Engineer: The target is a B12-binding domain-containing protein from Methanolobus, possibly just one domain of it: MTDPKLSCQDIIEMARHSIITLDDKEAEFAAQEALDAGLDPVDFIEKGFVEGMREIGDRFEEGKASLVQIFAASRIMDAGMNVLKPRLSKKDKGFCFFGNIAMNA

The starting design is an antibody Fv, with heavy (HC) and light (LC) variable domains: VH: EVQLVQSGAEVKKPGASVKVSCKASGYSFIFFYDHWVRQAPGQGLEWIGYISLREGTITYRRKFQGRVTMTADTSTSTVYMELSSLRSEDTAVYYCARSLARQSALLYWGQGTLVTVSS VL: DVQVTQSPSSLSASVGDRVTITCRSSQSVEGIYGLEPLSWYLHKPGKAPQLLIYEASRLMSGVPDRFSGSGSGTDFTLTISSLQPEDFATYYCQQTVSTPFTFGQGTKVEIK

The predicted pose of the binder on its target:
Amino acid sequence: MTDPKLSCQDIIEMARHSIITLDDKEAEFAAQEALDAGLDPVDFIEKGFVEGMREIGDRFEEGKASLVQIFAASRIMDAGMNVLKPRLSKKDKGFCFFGNIAMNA
Amino acid sequence: EVQLVQSGAEVKKPGASVKVSCKASGYSFIFFYDHWVRQAPGQGLEWIGYISLREGTITYRRKFQGRVTMTADTSTSTVYMELSSLRSEDTAVYYCARSLARQSALLYWGQGTLVTVSS
Amino acid sequence: DVQVTQSPSSLSASVGDRVTITCRSSQSVEGIYGLEPLSWYLHKPGKAPQLLIYEASRLMSGVPDRFSGSGSGTDFTLTISSLQPEDFATYYCQQTVSTPFTFGQGTKVEIK
Repeated sequence: MTDPKLSCQDIIEMARHSIITLDDKEAEFAAQEALDAGLDPVDFIEKGFVEGMREIGDRFEEGKASLVQIFAASRIMDAGMNVLKPRLSKKDKGFCFFGNIAMNA
Repeated sequence: EVQLVQSGAEVKKPGASVKVSCKASGYSFIFFYDHWVRQAPGQGLEWIGYISLREGTITYRRKFQGRVTMTADTSTSTVYMELSSLRSEDTAVYYCARSLARQSALLYWGQGTLVTVSS
Repeated sequence: DVQVTQSPSSLSASVGDRVTITCRSSQSVEGIYGLEPLSWYLHKPGKAPQLLIYEASRLMSGVPDRFSGSGSGTDFTLTISSLQPEDFATYYCQQTVSTPFTFGQGTKVEIK
């Protein structure tokens, strides 16, 4: 039985889009959906948030975006990262021989 | 898999009203933009409007202003579109569709609801 | 209002053909963030429309890579590199830069 939910690719695209459009609520929502869907947080960050930052950076190099937009995008990424923070901790340290107690899955 | 389930077909007389429902399932109902789009026989797709609880806004295409009402019931995760003063040219398949942001594409679509207006 | 006009209104093609459909907007489809909210949909009778392309050129997940979108500003193109039997349908572009979020009139792709 499956509950209706966003696909992994939809969640990643939402994260990218949130950075480009400077939408902190979308970034937070995407990060929470990634956790709920069990996406690898590092992979999600790289394919979503970092990809959005790269796209803004490319536009900046072309003269089509400003440093203000880059700084704003960094704050949006921070909003999303704050949702992910508990899952990025070093929870696997010291407990690996007792099994995986650090994962919320 | 389609996440939006619409109410069944309706047959109405001119001058009546119709209320079509669109039930969303799963995650945060209030985050998305819920659009309505119709297609009359032999015609293209026509955007009617959207309701967004996240933005706190409802926007109708001008030609429907005064005849269309969009509402939402968060307790049942259902959005509604009511169209009043029906005419034969309102005969169409009515779709609900969902976007993730105001300028985003219509990502998820309901199965459609045929509304027939005949005298 | 921003209006979008598709060309051609219909076309006949064979399996394997390259198909090109254009969408022209009455105003620039550039959003304030430099995105171009121009989308392409496939629609078959009795089925809901299916999103193919968003942001002018981004391929929707699960859509075959024979579909591609290009263009900017006012002129946009959907290309099907090698038409397949399941691709005979009506195609619509839509702008979502400003309300009302208008669709093109559609392009019917028929089997020759």

How does it sit?

Analyst: All structures and binding effects here are computed predictions, with no measurements behind them. Numbering runs sequentially along each chain.

The Fv covers a mostly helical surface. HC Phe31 and Phe32 lie against target Phe29, HC Leu100 against Met14 and HC Tyr108 against Leu6, while HC Arg54 pairs with target Asp23. LC Tyr33 and Leu35 cover target Thr21 and Ile20. LC Glu55 forms a salt bridge with target Arg16, as LC Arg58 does with target Glu13 and Glu55.

Engineer: The first round is LC L35I, in CDR-L1. What happens?

Analyst: The leucine rests on target Ile20. With isoleucine, the design ranks far worse than the start, and no reliable pose emerges. Branching closer to the backbone may spoil a fit that depends on leucine's shape.

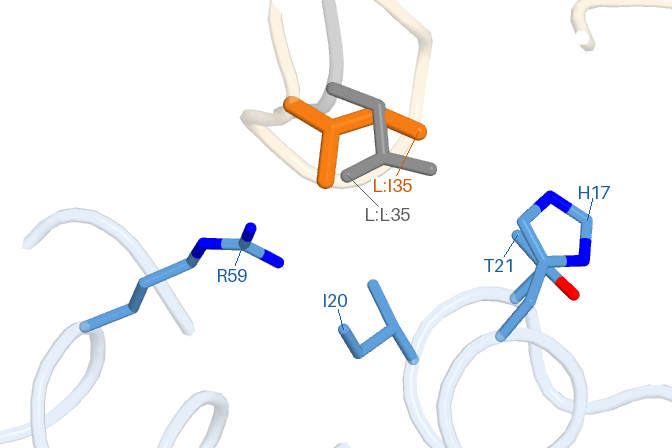
LC L35I, with the old side chain in gray, the new one in orange, and target His17, Ile20, Thr21 and Arg59 in blue. The close-ups each come from a single predicted structure, whose polar contacts are dashed; the text counts only contacts that most of the models share.

Engineer: What about HC F31L, in CDR-H1?

Analyst: The phenylalanine lies against target Met14, Glu26 and Phe29. The variant is predicted to bind far worse and cannot be placed with confidence. Leucine is still hydrophobic, so this patch probably needs the broad, flat ring.

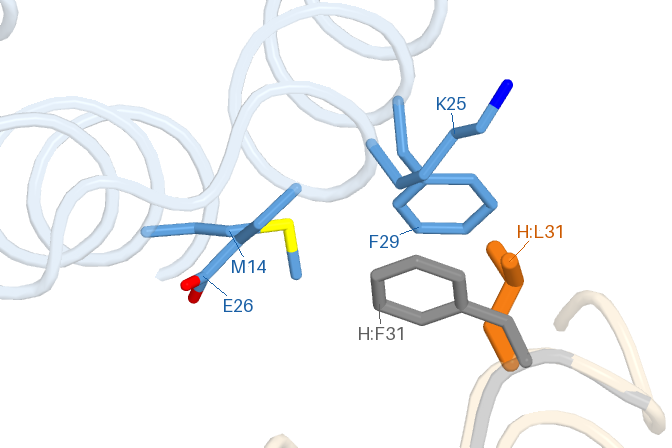
HC F31L, laid onto the earlier design's pose, with target Met14, Lys25, Glu26 and Phe29.

Engineer: And the same replacement next door, HC F32L?

Analyst: That ring also touches target Phe29. This variant ranks better and becomes the best design so far. The leucine only grazes target Met14, so its contacts hardly explain the gain. A smaller side chain may let its neighbors settle more comfortably.

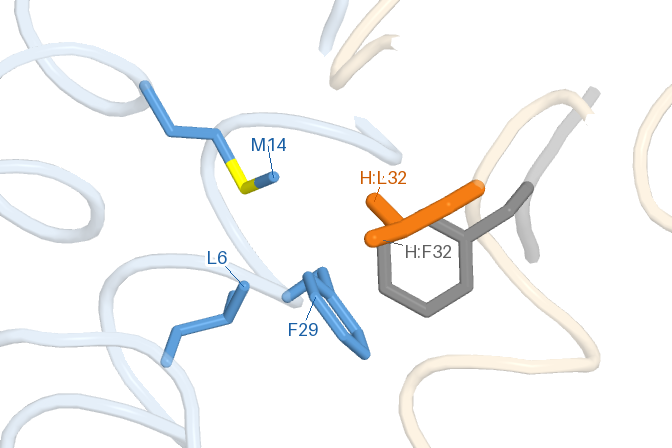
HC F32L with target Leu6, Met14 and Phe29.

Engineer: With that carried forward, what does HC F31R do?

Analyst: HC Phe31 now contacts target Met14, Lys25, Glu26 and Phe29. Arginine is predicted to diminish binding sharply. It keeps only Phe29, and the pose shifts. HC Leu100 and Tyr108 gain packing against target Asp10, but HC Tyr108 leaves Leu6, LC Tyr33 leaves Ile20, and LC Tyr54 loses its hydrogen bond to Glu13. The ring may help seat the whole Fv.

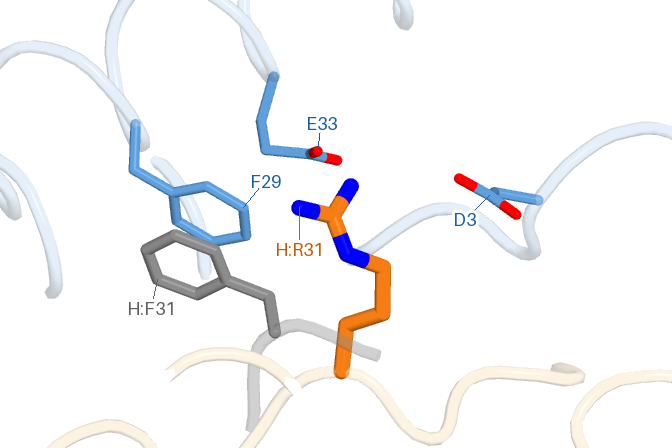
HC F31R, with the old binder laid onto the new pose, beside target Asp3, Phe29 and Glu33.

Engineer: How does HC D34T fare, also in CDR-H1?

Analyst: The aspartate has no consistent contact with the target. The variant is a poorer predicted binder than the best design so far. Threonine makes no lasting contact either, so the cause may be indirect, perhaps altered support for the loops.

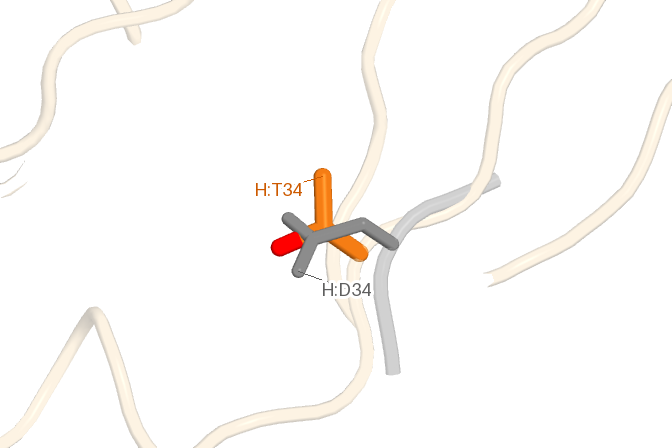
HC D34T, with no target residue near enough to draw.

Engineer: What about HC F31V?

Analyst: This replaces the ring lying across target Met14, Lys25, Glu26 and Phe29. It ranks far worse, with no dependable pose. Valine is presumably too short to span that surface.

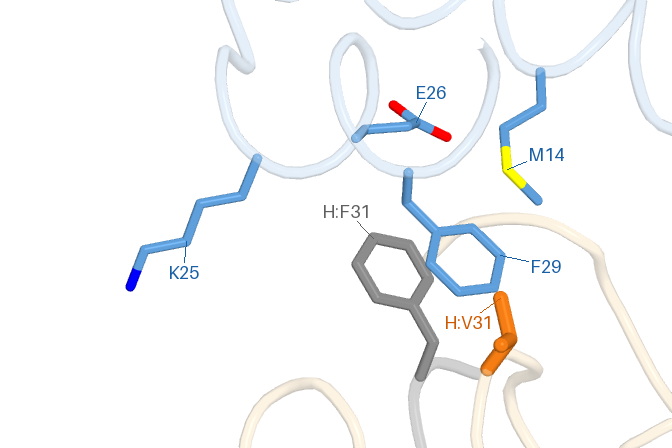
HC F31V with target Met14, Lys25, Glu26 and Phe29.

Engineer: LC Y33F removes a hydroxyl from CDR-L1. What follows?

Analyst: In the best design so far, the tyrosine covers target Ile20, Thr21 and Leu22. The variant is predicted to bind worse. Phenylalanine keeps Ile20 and Leu22, reaches target Ile56, Ala65 and Gln69, and makes a backbone hydrogen bond to target Arg59. LC Ile32 picks up Thr21 and Leu22. The hydroxyl may help position the ring, since the starting tyrosine hydrogen-bonds to the Thr21 backbone. Wider contact need not mean a better fit.

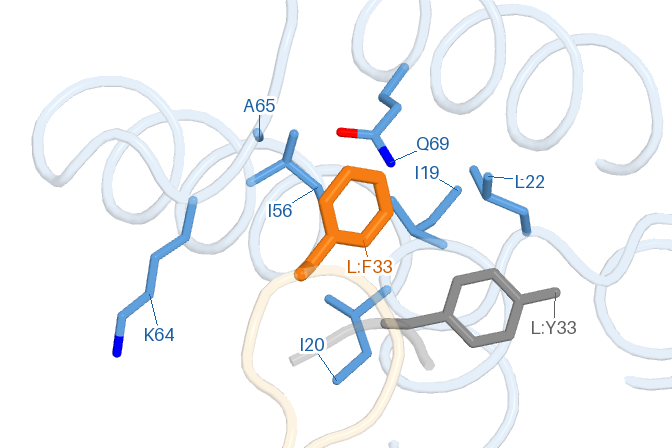
LC Y33F with target residues including Ile20, Leu22, Ile56, Ala65 and Gln69.

Engineer: And HC Y108R, in CDR-H3?

Analyst: The tyrosine leans on target Leu6 and hydrogen-bonds to Asp10. Arginine makes a much poorer predicted binder. It forms a salt bridge with Asp10 and a hydrogen bond to target Ser7, but gives up Leu6. Those polar contacts apparently cannot compensate for the lost aromatic packing.

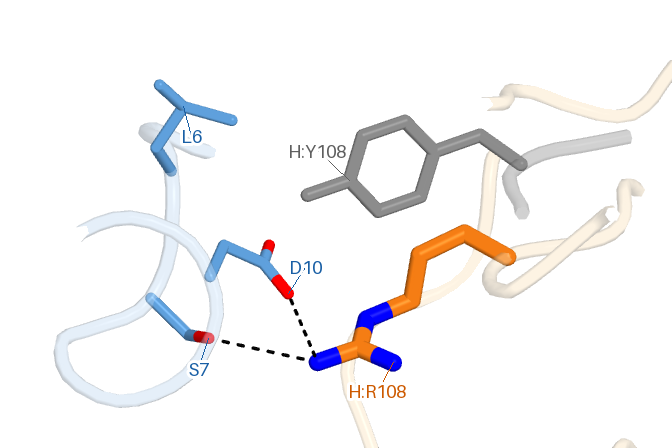
HC Y108R with target Leu6, Ser7 and Asp10.

Engineer: What does the round with LC L35Y show?

Analyst: This is again the leucine against target Ile20. Tyrosine ranks far worse, and its binding pose is uncertain. With isoleucine also disfavored, the spot seems to select for a particular shape as well as hydrophobicity.

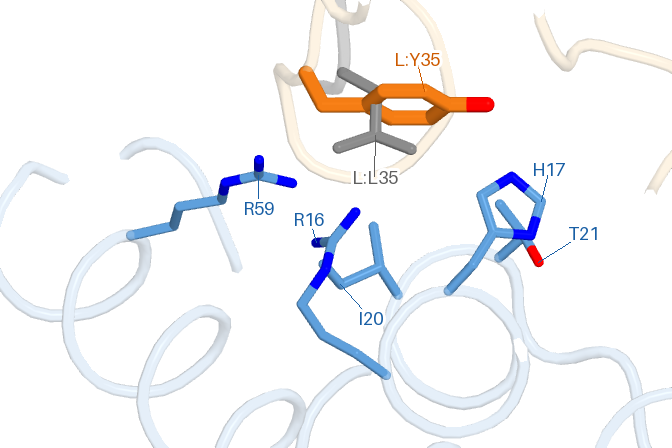
LC L35Y with target Arg16, His17, Ile20, Thr21 and Arg59.

Engineer: How about HC F31Y?

Analyst: It adds a hydroxyl to the ring on target Met14, Lys25, Glu26 and Phe29. The design ranks worse, though by less than with leucine, valine or arginine. Tyrosine retains only Phe29. The ring probably preserves part of the fit, while the hydroxyl may be hard to accommodate.

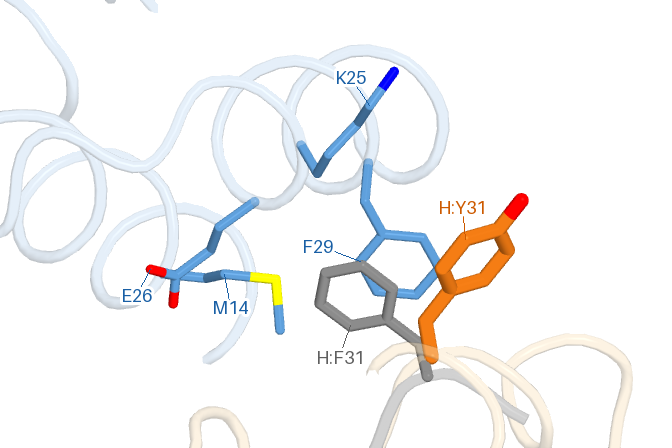
HC F31Y with target Met14, Lys25, Glu26 and Phe29.

Engineer: What happens with HC L100K, in CDR-H3?

Analyst: The leucine sits against target Met14. Lysine is predicted to diminish binding greatly, and no trustworthy pose results. Burying a charge against methionine is the likely cost.

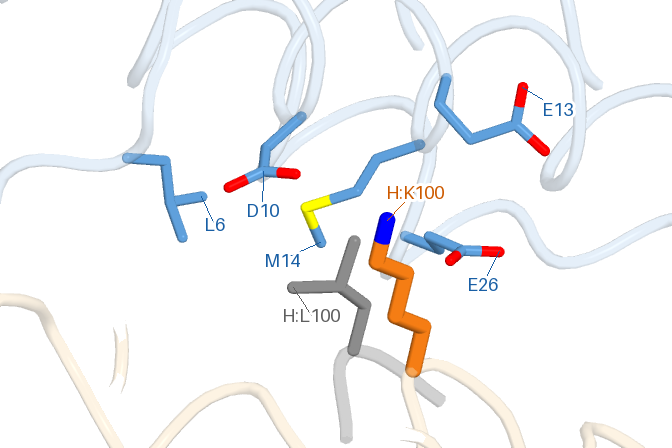
HC L100K with target Leu6, Asp10, Glu13, Met14 and Glu26.

Engineer: And LC M60R, in CDR-L2?

Analyst: The methionine makes no stable contact with the target. Arginine is predicted to boost binding, so it joins HC F32L in the best design so far. It just brushes target Asp10. Elsewhere, HC Ser25 gains contact with target Pro4, and LC Tyr33 loses Ile20. A positive charge near an acidic stretch may help, although no salt bridge appears.

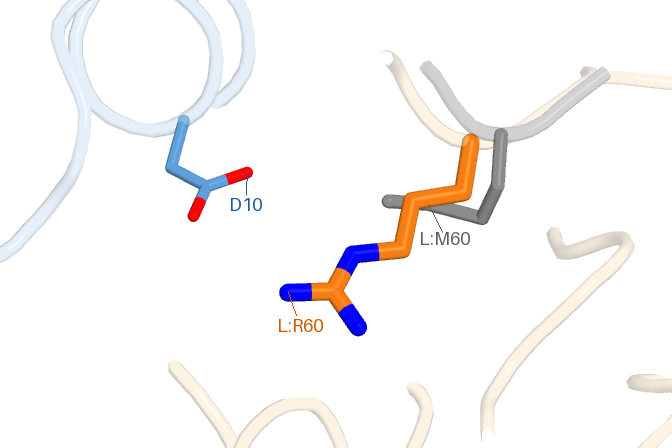
LC M60R with target Asp10.

Engineer: From there, what does HC A101L do?

Analyst: This CDR-H3 alanine lightly touches target His17 and Glu26. The leucine variant is predicted to bind far worse and finds no convincing pose. There is probably little room here for a larger side chain.

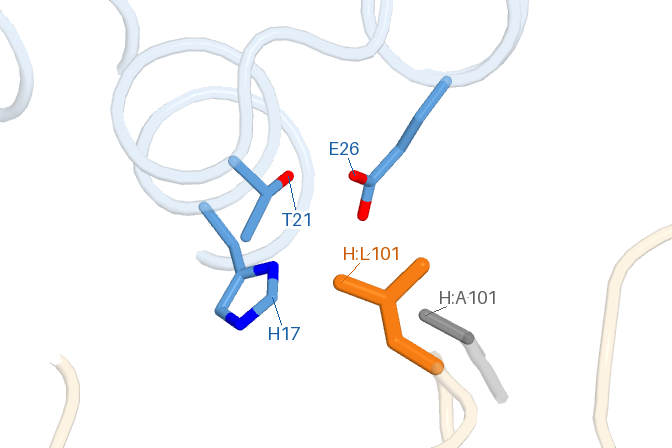
HC A101L with target His17, Thr21 and Glu26.

Engineer: What about LC R60H?

Analyst: The arginine is in glancing contact with target Asp10. Histidine ranks about the same, so arginine stays. Histidine skims Asp10 too, LC Tyr33 regains target Ile20, and LC Glu55 is no longer close to the like-charged target Glu13. Since histidine is mostly neutral, a polar side chain may suffice without a full charge.

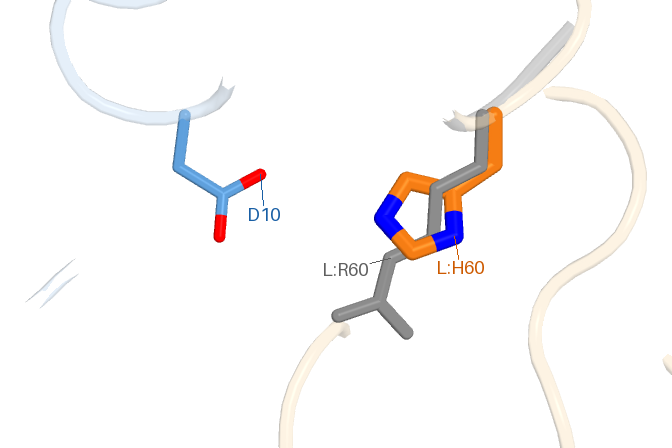
LC R60H with target Asp10.

Engineer: How does HC L107F compare, in CDR-H3?

Analyst: The leucine only just reaches target Asp10. Predicted binding is essentially unchanged, and leucine is kept. Phenylalanine lies more fully against Asp10. HC Phe31 regains target Met14 and HC Arg54 its salt bridge with Asp23, while HC Ser25 loses Pro4. These changes may simply offset one another.

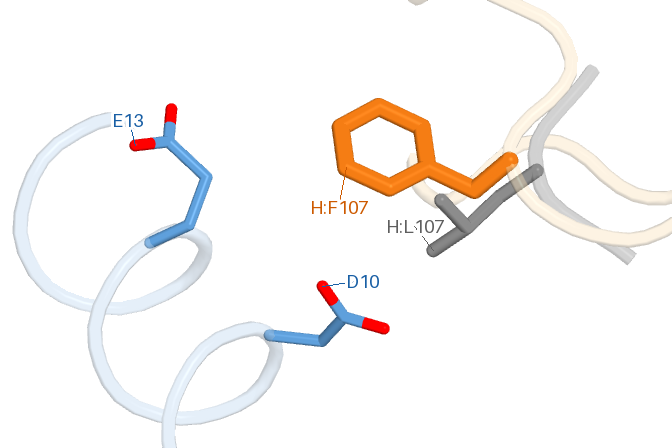
HC L107F with target Asp10 and Glu13.

Engineer: And LC G31D, in CDR-L1?

Analyst: The glycine has no persistent contact with the target. The variant is a better predicted binder and becomes the best design so far. Aspartate has none either, so contacts do not explain the gain. It might steady the loop carrying LC Tyr33 and Leu35.

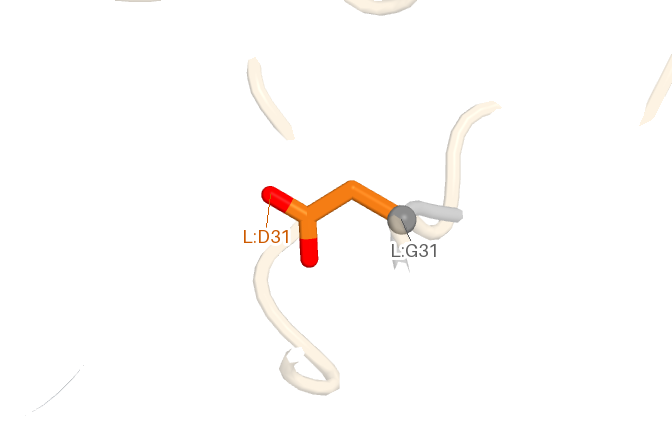
LC G31D, with no target residue near enough to draw.

Engineer: Which design is best overall?

Analyst: HC F32L + LC M60R + LC G31D, which ranks far better than the start and has a confidently predicted interface. Its sequence is: VH: EVQLVQSGAEVKKPGASVKVSCKASGYSFIFLYDHWVRQAPGQGLEWIGYISLREGTITYRRKFQGRVTMTADTSTSTVYMELSSLRSEDTAVYYCARSLARQSALLYWGQGTLVTVSS VL: DVQVTQSPSSLSASVGDRVTITCRSSQSVEDIYGLEPLSWYLHKPGKAPQLLIYEASRLRSGVPDRFSGSGSGTDFTLTISSLQPEDFATYYCQQTVSTPFTFGQGTKVEIK

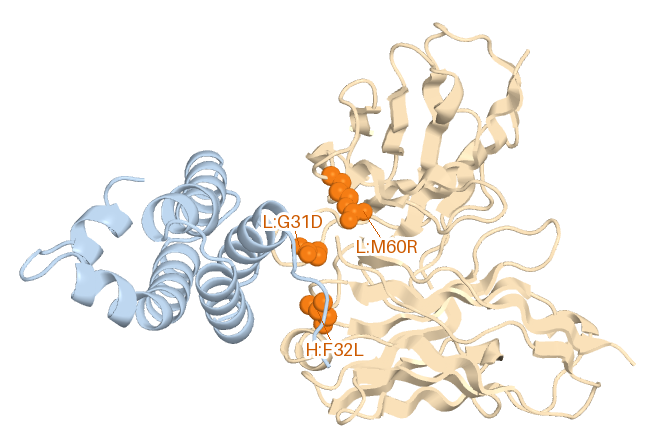
The whole final complex, with the target in pale blue, the binder in pale orange, and side chains that differ from the start as orange spheres.

Engineer: So what does this target want from a binder?

Analyst: The predictions favor closely fitted nonpolar side chains: phenylalanine at HC 31 against target Lys25, Glu26 and Phe29, leucine at HC 100 against Met14, and leucine at LC 35 against Ile20. They favor tyrosine where packing and hydrogen bonding combine, at HC 108 by target Leu6 and Asp10, and at LC 33 by target Ile20 to Leu22.

Polar contacts complete the modelled interface, though no round tests them directly. HC Arg54 meets target Asp23, while LC Tyr54, Glu55 and Arg58 engage the patch formed by target Glu13, Arg16 and Glu55.

The predicted gains come from residues that touch the target little or not at all: leucine at HC 32, aspartate at LC 31, and arginine at LC 60, where histidine does about as well. HC 107 accepts leucine or phenylalanine, HC 101 seems best kept small, and HC 34 prefers aspartate to threonine.

The predictions argue against putting a positive charge at HC 31, 100 or 108, despite the acidic target residues nearby. They also disfavor reshaping the closely packed side chains, even by a shifted branch at LC 35, an added hydroxyl at HC 31 or a missing one at LC 33.